# Recognition of a DUF2095 domain-containing protein by a designed antibody Fv

The starting design was an antibody Fv modelled against a DUF2095 domain-containing protein from the TACK group, lying across a target loop and the helices around it.

Target sequence: MSEWARRAHHYLNVTGRLRGFRNLSEGQRYEVIREGILEFMRDNPIGEDEAEEALEWFLARRKIHEARVFAKVMGLRIGRRRV

Starting design: VH: QVQLVESGGGVVQPGRSLRLSCAASGFTFSKSNMHWIRQSPGKGLEWVAIIRRVEEIKYYADSVKGRFTISRDNSKNTLYLQMNSLRAEDTAVYYCAKRPRRGGSSSSRLDVWGQGTTVTVSS VL: DIQMTQSPSTLSTSVGDRVTITCRASQSIKSRLAWYQQKPGKAPKLLIYKASNLASGVPSRFSGSGSGTEFTLTISSLQPDDFATYYCQQGNPLSTFGQGTKLEIK

A model of the two together, with the target as the first chain:
Amino acid sequence: MSEWARRAHHYLNVTGRLRGFRNLSEGQRYEVIREGILEFMRDNPIGEDEAEEALEWFLARRKIHEARVFAKVMGLRIGRRRV
Amino acid sequence: QVQLVESGGGVVQPGRSLRLSCAASGFTFSKSNMHWIRQSPGKGLEWVAIIRRVEEIKYYADSVKGRFTISRDNSKNTLYLQMNSLRAEDTAVYYCAKRPRRGGSSSSRLDVWGQGTTVTVSS
Amino acid sequence: DIQMTQSPSTLSTSVGDRVTITCRASQSIKSRLAWYQQKPGKAPKLLIYKASNLASGVPSRFSGSGSGTEFTLTISSLQPDDFATYYCQQGNPLSTFGQGTKLEIK
């Protein structure tokens, strides 16, 4: 279980970054999530060893946009999992 | 062949500045998180800074925060450390390092290091 | 801030000896620990990652164990090439190294 990923997702919700999300294009969705994730990361470092756990947390909770953004930002692969 | 080569070290007086460079080759530099680590006789190995593949994301040890700036130029495959307001306690050999990019690796390991560049801060 | 404490600071040993070096974390780091070997004038070399996995090209006389807060590096039969300084490291969230253990000829 990744406490960091849970806190990052909570941050996206409470800052209103997901407001109107389903009405956005895929490109806009990616940028909204990216901006929120990077903003959270500035004050909330995550270790390189924890990053895979965080990605797994996003995938297990079906946070596919967060997973894609986070994997790209951290240089991780989503591997063989179906999304 | 993966290689990191540091340069820019020297002898300087307290309060002066230096910029270190780390030339990278043999891997996709732009996709790698990069670290600066320093080593002094009295303190051993000390982590200094990290810059992630997304260069907006940087972190510093408390001992250098506000004085040092890590940066990267992906077009030149080069990592930098700008060191301002240098103090005697910054005297060290400075290494750049990276962790493996292979999938499945989830360890906090730094498997590629440069040979280091020496910074001496003295009156 | 996770602090890493190694013991002993210096160890006098002979070729053929079994050597054990200990690293303690101030709070649990699970198995997120690496061991490095460093010889004078050279960069550190990775020996062990994830507490117990040998890095590529590292002789099988090296082994690592432990989890949580207590970790050990063991050299089963010391060779002349093994006299060096050894460091443990965690990177969660940011890197912290132990102070080192110097392995000297008795």
């Amino acid at each position: 279980m990744s406490e960091w990923a849970r806190r990052a997702h909570h941050y996206l919700n409470v800052t209103g970054r997901l407001r109107g999300f389903r009405n956005l294009s895929e490109g806009q969705r990616y940028e909204v999530i990216r901006e929120g994730i990077l903003e959270f990361m500035r004050d909330n470092p995550i270790g390189e060893d924890e990053a895979e756990e965080a990605l797994e947390w996003f995938l297990a909770r079906r946070k596919i946009h967060e997973a894609r953004v986070f994997a790209k930002v951290m240089g991780l692969r989503i591997g063989r999992r179906r999304v | 062949q993966v290689q990191l080569v540091e340069s820019g070290g020297g002898v300087v007086q307290p309060g002066r500045s230096l910029r270190l460079s780390c030339a990278a080759s043999g891997f996709t530099f732009s996709k790698s998180n990069m670290h600066w680590i320093r080593q002094s006789p009295g303190k051993g190995l000390e982590w200094v800074a990290i810059i992630r593949r997304v260069e907006e994301i940087k972190y510093y040890a408390d001992s250098v925060k506000g004085r040092f700036t890590i940066s990267r130029d992906n077009s030149k495959n080069t990592l930098y450390l700008q060191m301002n307001s240098l103090r005697a306690e910054d005297t060290a050999v400075y290494y750049c390092a990276k962790r493996p990019r292979r999938g499945g690796s989830s360890s906090s390991r730094l498997d590629v290091w440069g040979q280091g560049t020496t910074v001496t801060v003295s009156s | 801030d996770i602090q890493m404490t190694q013991s002993p600071s210096t160890l006098s040993t002979s070729v053929g000896d079994r050597v054990t070096i200990t690293c303690r974390a101030s709070q649990s780091i699970k198995s997120r620990l690496a061991w490095y070997q460093q010889k004078p004038g050279k960069a550190p070399k990775l020996l062990i990652y994830k507490a117990s996995n040998l890095a590529s090209g590292v002789p099988s006389r090296f082994s690592g164990s432990g989890s949580g807060t207590e970790f050990t590096l063991t050299i089963s039969s010391l060779q002349p090439d093994d006299f060096a300084t050894y460091y443990c490291q965690q990177g969660n969230p940011l890197s912290t190294f132990g102070q080192g253990t110097k392995l000297e000829i008795k």

Nothing here was measured: the structures were predicted, and every statement about binding was inferred from them. Residues are numbered sequentially along each chain, and antibody residues are marked heavy or light.

CDR-H2 covered the hydrophobic side of the site. Heavy V54 and I57 rested on a patch formed by target L38, M41 and V73, while heavy R52, R53 and Y59 hydrogen-bonded to the target backbone and heavy E56 paired with target R34. On the acidic side, heavy R99 formed a salt bridge with target E48, CDR-H3 serines met target D49 and E52, and basic residues of CDR-L1 engaged target E50 and E53. Between the two sides, light P93 lay against target P45 and I46.

Each mutant was compared with the parent sequence, meaning the best design up to that point.

## 1. Heavy Y59M

With methionine replacing heavy Y59 in CDR-H2, the Fv was predicted to bind far worse. The tyrosine had hydrogen-bonded to the backbone of target M41 and leaned on target P45. Methionine has neither a hydroxyl nor a ring, which may explain the loss, although the mutant could not be placed reliably on the target. The parent sequence was retained.

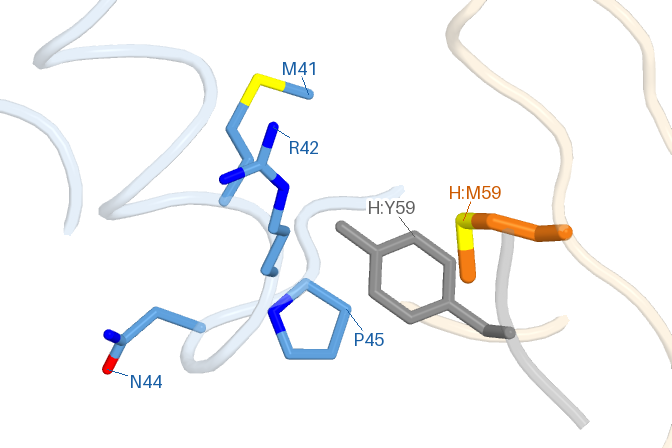
Heavy Y59M is shown with the old side chain in gray, the new one in orange, and target M41, R42, N44 and P45 in blue. These views use one predicted model apiece and draw its polar contacts as dashes; the text follows the consensus of the predictions, so the two can differ.

## 2. Heavy Y59Q and light N92Y

Combining heavy Y59Q with light N92Y in CDR-L3 gave a far poorer predicted binder, and neither substitution was kept. Heavy Y59 had engaged target M41 and P45, and light N92 had touched target E50. No dependable pose emerged. Glutamine can hydrogen-bond but lacks tyrosine's reach and flat face; even so, either substitution could have contributed.

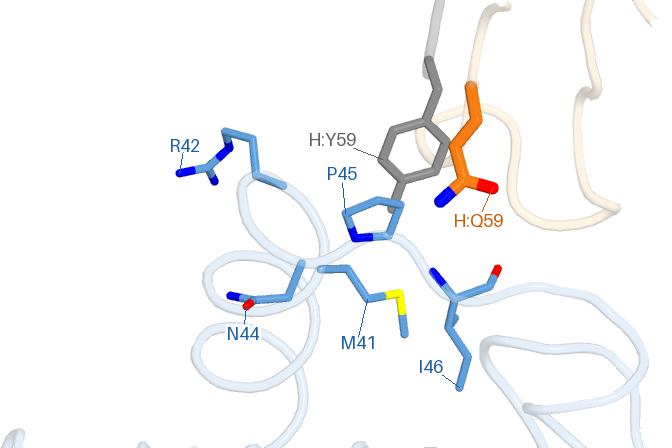
Heavy Y59Q appears beside target M41, R42, N44, P45 and I46.

## 3. Heavy I57D

The CDR-H2 mutant heavy I57D was predicted to bind far worse and was discarded. Isoleucine had nestled against target L38 and M41. The aspartate's position could not be established, but a short, charged side chain would probably lose that hydrophobic contact and be costly to bury.

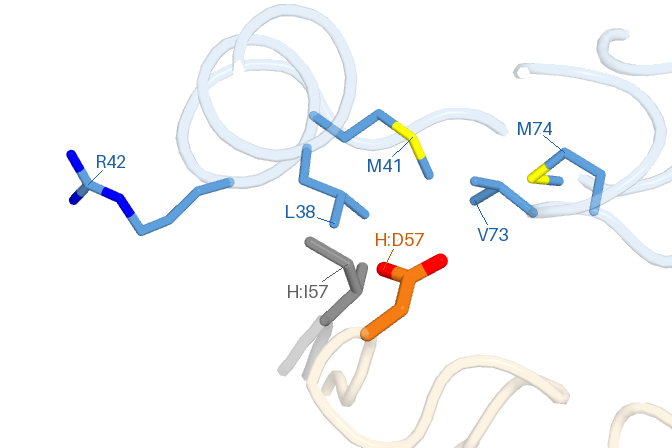
Heavy I57D is drawn with target L38, M41, R42, V73 and M74.

## 4. Heavy R53W and light G91Q

Heavy R53W in CDR-H2, together with light G91Q in CDR-L3, made a poorer predicted binder. The arginine had hydrogen-bonded to the backbone of target K72 and lain against target V73 and G75; tryptophan kept only the G75 contact. Light Q91 bonded to the backbone of target E48, where glycine had merely grazed target G47 and E48.

The pose also shifted. Heavy E55 reached target R34 and L38 and heavy R102 met target L76, while heavy V54 left target L38 and light N92 left target E50. The decline could not be assigned to either substitution, and both were dropped.

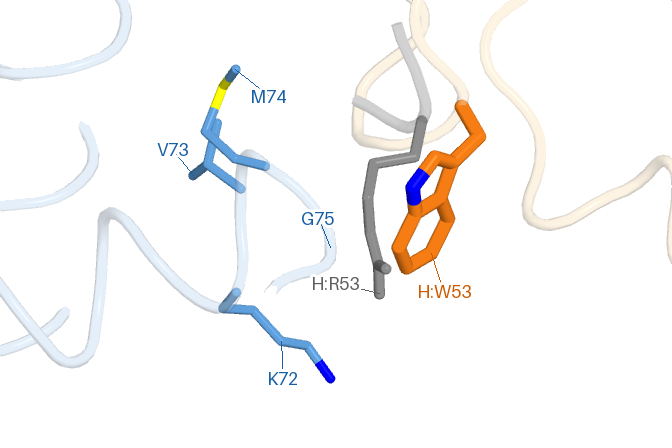
Heavy R53W is shown near target K72, V73, M74 and G75.

## 5. Heavy S107R

Heavy S107R, in CDR-H3, left predicted binding about the same. The serine's backbone had hydrogen-bonded to target D49, whereas the arginine found no lasting partner despite the acidic surface nearby. That bond therefore seemed dispensable. The parent sequence stood.

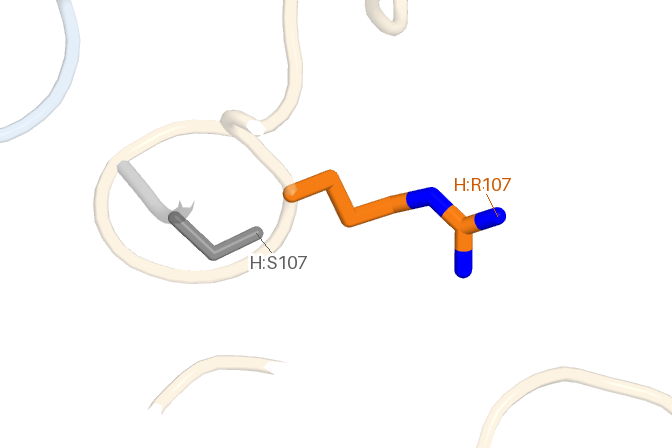
Heavy S107R is shown with the old binder laid onto the new pose and no target residue near enough to draw.

## 6. Heavy R53F

The mutant carrying heavy R53F was predicted to bind worse and was not retained. Phenylalanine gave up the bond to the target K72 backbone and the contact with target V73, and only brushed target G75. As in mutant 4, heavy E55 engaged target R34 and L38 while heavy V54 lost L38. This edge of the site appeared to prefer a flexible hydrogen-bond donor to an aromatic ring.

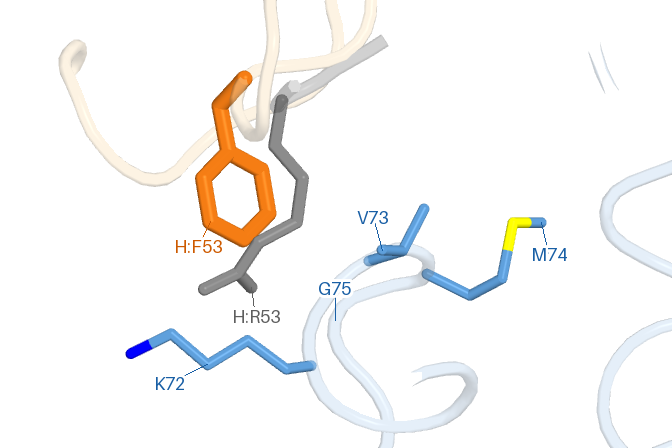
Heavy R53F appears with target K72, V73, M74 and G75.

## 7. Heavy S106T

After the CDR-H3 substitution heavy S106T, the Fv was predicted to bind about as well as before. Serine had rested against target E52, and threonine made only glancing contact with target D49 and E52. The added methyl group apparently mattered little, and serine stayed.

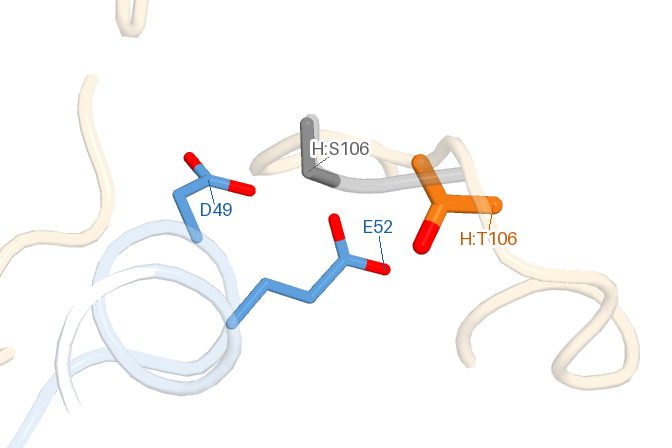
Heavy S106T is drawn beside target D49 and E52.

## 8. Heavy G104K

Heavy G104K, also in CDR-H3, was neither a better nor a poorer predicted binder. Glycine and lysine alike only skimmed target E52, and the opposite charges formed no salt bridge. The substitution was not carried forward.

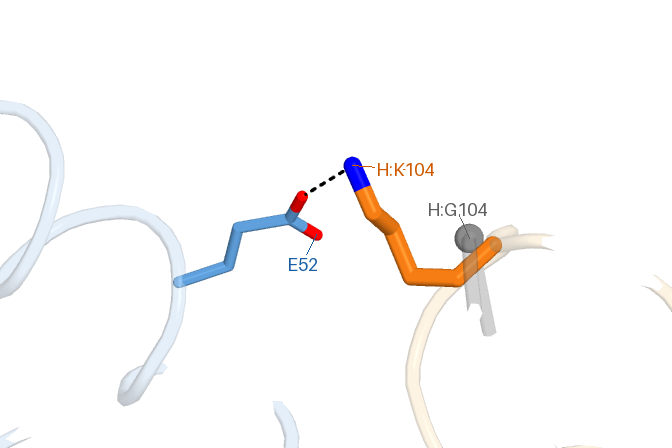
Heavy G104K is shown with target E52.

## 9. Heavy Y59L

Heavy Y59L produced a far poorer predicted binder, so tyrosine remained. The model gave no trustworthy placement for this mutant. Leucine cannot reproduce the side-chain hydrogen bond to the target M41 backbone or offer target P45 a flat ring. As with methionine, hydrophobicity alone seemed insufficient.

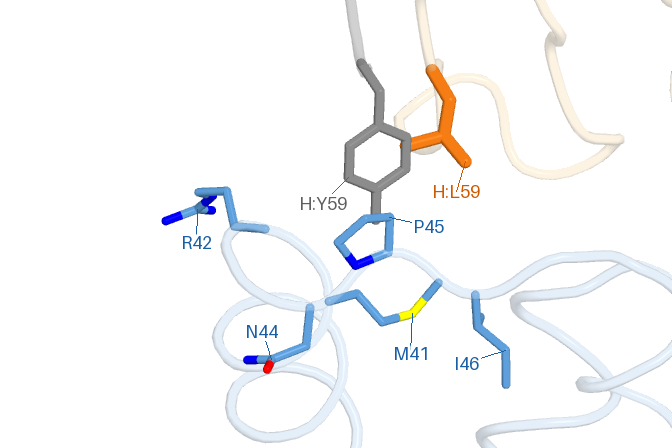
Heavy Y59L appears among target M41, R42, N44, P45 and I46.

## 10. Heavy G103I

Predicted binding was essentially unchanged by heavy G103I in CDR-H3. Glycine had made no consistent contact, and isoleucine just reached target R77. This stretch of the loop seemed to accept extra bulk without gaining from it, and the parent sequence was kept.

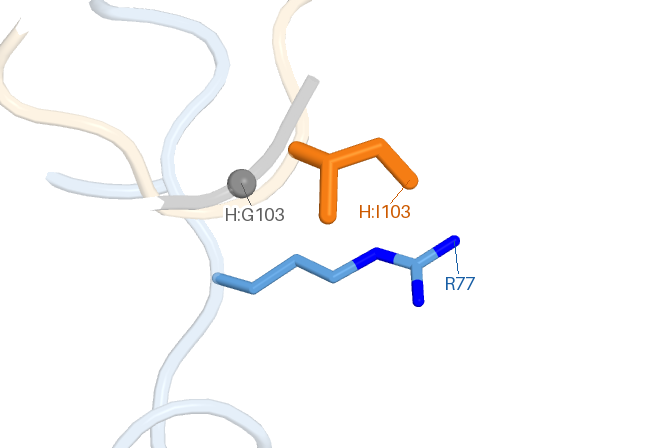
Heavy G103I is drawn with target R77.

## 11. Heavy I57E and heavy S105D

With heavy I57E in CDR-H2 and heavy S105D in CDR-H3, the Fv was predicted to bind far worse. It had no reliable pose, and both substitutions were set aside. One acid replaced the isoleucine lying on target L38 and M41; the other replaced a serine at the fringe of target E52, where like charges might repel. The result for heavy I57D made the first a likely cause, but this mutant did not separate them.

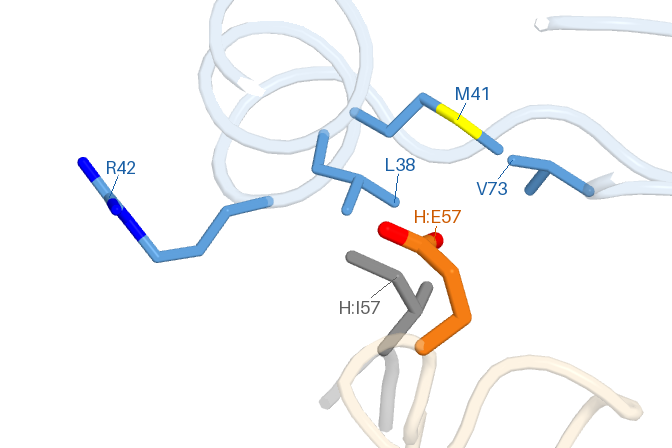
Heavy I57E is shown beside target L38, M41, R42 and V73.

## 12. Light G91Y

Light G91Y, in CDR-L3, gave a better predicted binder, which became the parent sequence. Glycine had grazed target G47 and E48, and tyrosine only grazed target D49. Meanwhile heavy R53 lost its bond to the target K72 backbone, heavy S108 its backbone bond to target D49, and light K30 its salt bridge to target E53. These contacts did not explain the gain.

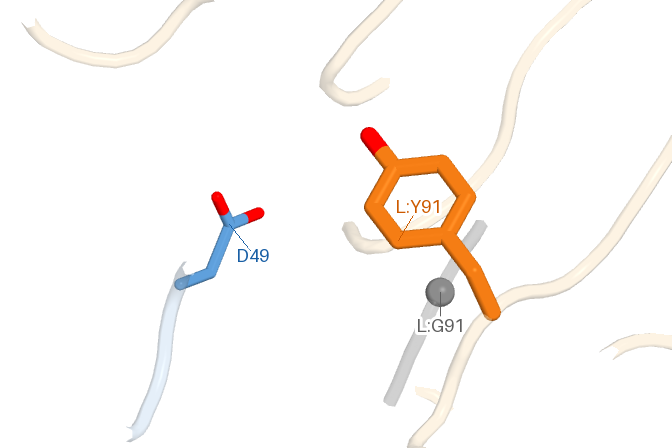
Light G91Y appears with target D49.

## 13. Heavy E56W

The Fv bearing heavy E56W in CDR-H2 was predicted to bind worse, and glutamate was retained. Its salt bridge with target R34 gave way to a tryptophan with no persistent target contact. Heavy E55 took over the pairing, but heavy R53 lost touch with target M74 and heavy V54 with target L38. The cost may thus have come partly from disturbed packing along the loop.

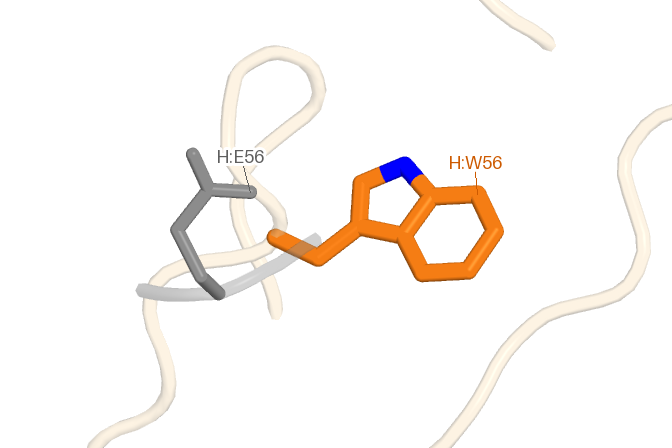
Heavy E56W is shown with the old binder superimposed on the new pose and no target residue within drawing range.

## 14. Heavy R52H

Heavy R52H, in CDR-H2, was predicted to bind better and joined light G91Y in the parent sequence. Arginine had hydrogen-bonded to the backbone of target I46. Histidine instead settled against target M41, V73 and M74, suggesting that a compact, largely neutral ring suited this hydrophobic patch better than a long, charged chain.

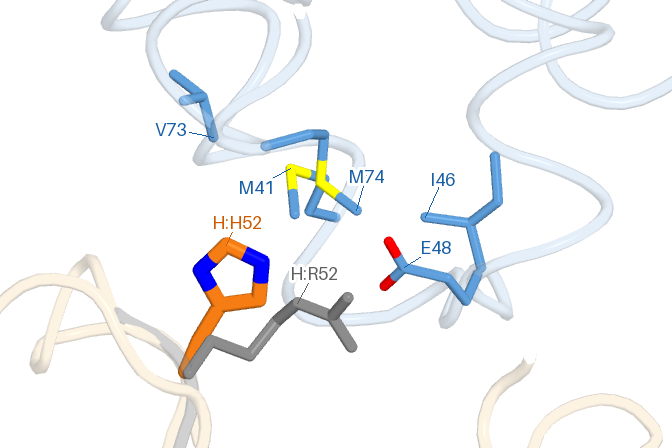
Heavy R52H is drawn among target M41, I46, E48, V73 and M74.

## 15. Heavy R53F

Made in this updated parent sequence, heavy R53F again gave a poorer predicted binder and was dropped. Phenylalanine preserved the contacts with target M74 and G75 but lost arginine's hydrogen bond, by now directed to the target V73 backbone. Neighbouring heavy H52 also came away from target M41 and V73. In both backgrounds, arginine appeared to help keep CDR-H2 seated.

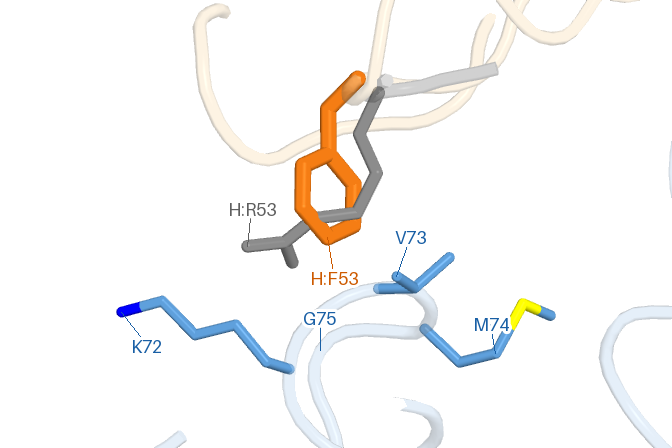
Heavy R53F is shown alongside target K72, V73, M74 and G75.

## 16. Light Y91I and light L94I

The CDR-L3 substitutions light Y91I and light L94I together made a better predicted binder, and both entered the parent sequence. Light I91 had no stable target contact, losing tyrosine's faint touch on target D49, while light I94 lay on target P45 as leucine had.

Between them, light N92 gained hydrogen bonds to target E50 and the backbone of target G47. Heavy R53 lost its bond to the target V73 backbone, and light R32 no longer rested against target E50. The branched side chains may have positioned CDR-L3 more favorably, though neither could be credited alone.

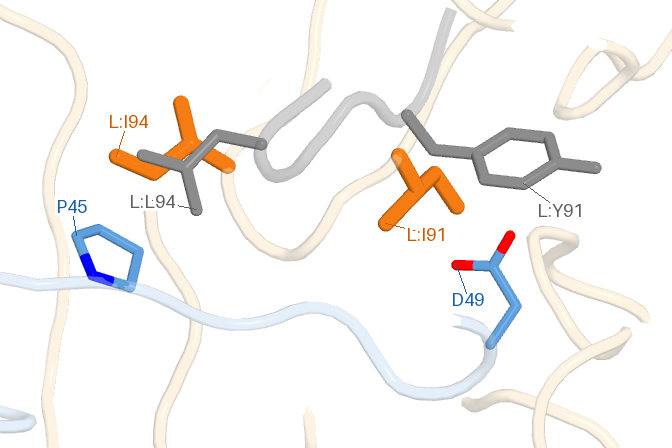
Light L94I and light Y91I appear with target P45 and D49.

## 17. Heavy Y59F

With heavy Y59F, the Fv was predicted to bind worse, and the parent sequence stood. The ring still lay on target P45, but without the hydroxyl the bond to the target M41 backbone disappeared. The decline was milder than those for methionine and leucine, albeit in a different parent sequence, suggesting that ring and hydroxyl both contributed.

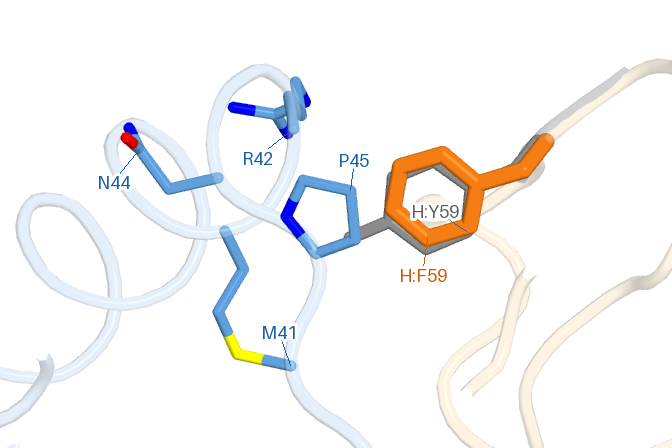
Heavy Y59F is drawn beside target M41, R42, N44 and P45.

## The final design and what the target favored

The best design overall was mutant 16, which differed from the start by heavy R52H, light G91I and light L94I and was predicted to bind far better.

Final design: VH: QVQLVESGGGVVQPGRSLRLSCAASGFTFSKSNMHWIRQSPGKGLEWVAIIHRVEEIKYYADSVKGRFTISRDNSKNTLYLQMNSLRAEDTAVYYCAKRPRRGGSSSSRLDVWGQGTTVTVSS VL: DIQMTQSPSTLSTSVGDRVTITCRASQSIKSRLAWYQQKPGKAPKLLIYKASNLASGVPSRFSGSGSGTEFTLTISSLQPDDFATYYCQQINPISTFGQGTKLEIK

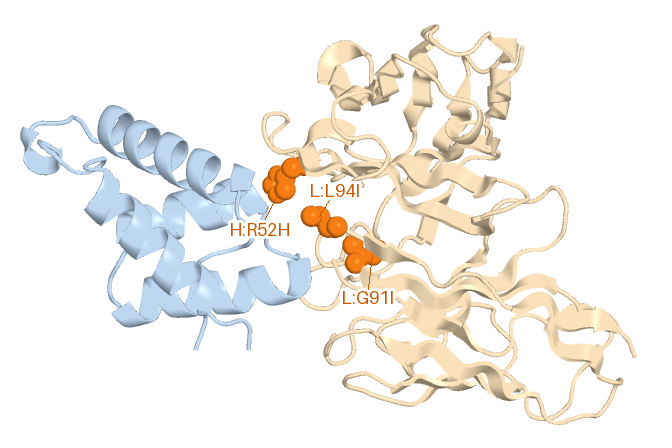
The whole final complex is shown with the target in pale blue, the binder in pale orange, and the side chains that differ from the start as orange spheres.

The predictions favored a binder that covered target L38, M41, V73 and M74 with compact, largely uncharged side chains, here heavy H52, V54 and I57. Heavy position 59 called for tyrosine, with its ring on target P45 and its hydroxyl at the target M41 backbone. Arginine was preferred at heavy 53, beside target M74 and G75, and glutamate over tryptophan at heavy 56, although neither showed a hydrogen bond or salt bridge to the target in the final model.

Along the target loop, the favored arrangement placed nonpolar light P93 and I94 on target P45, with polar light N92 bonding to target G47 and E50. Heavy R99 and light R32 supplied positive partners for target E48 and D49, though neither was varied.

The predictions argued against an acid at heavy 57, an aromatic ring at heavy 53 and every tested replacement of heavy Y59. Added bulk or positive charge at the CDR-H3 positions varied singly brought no predicted benefit.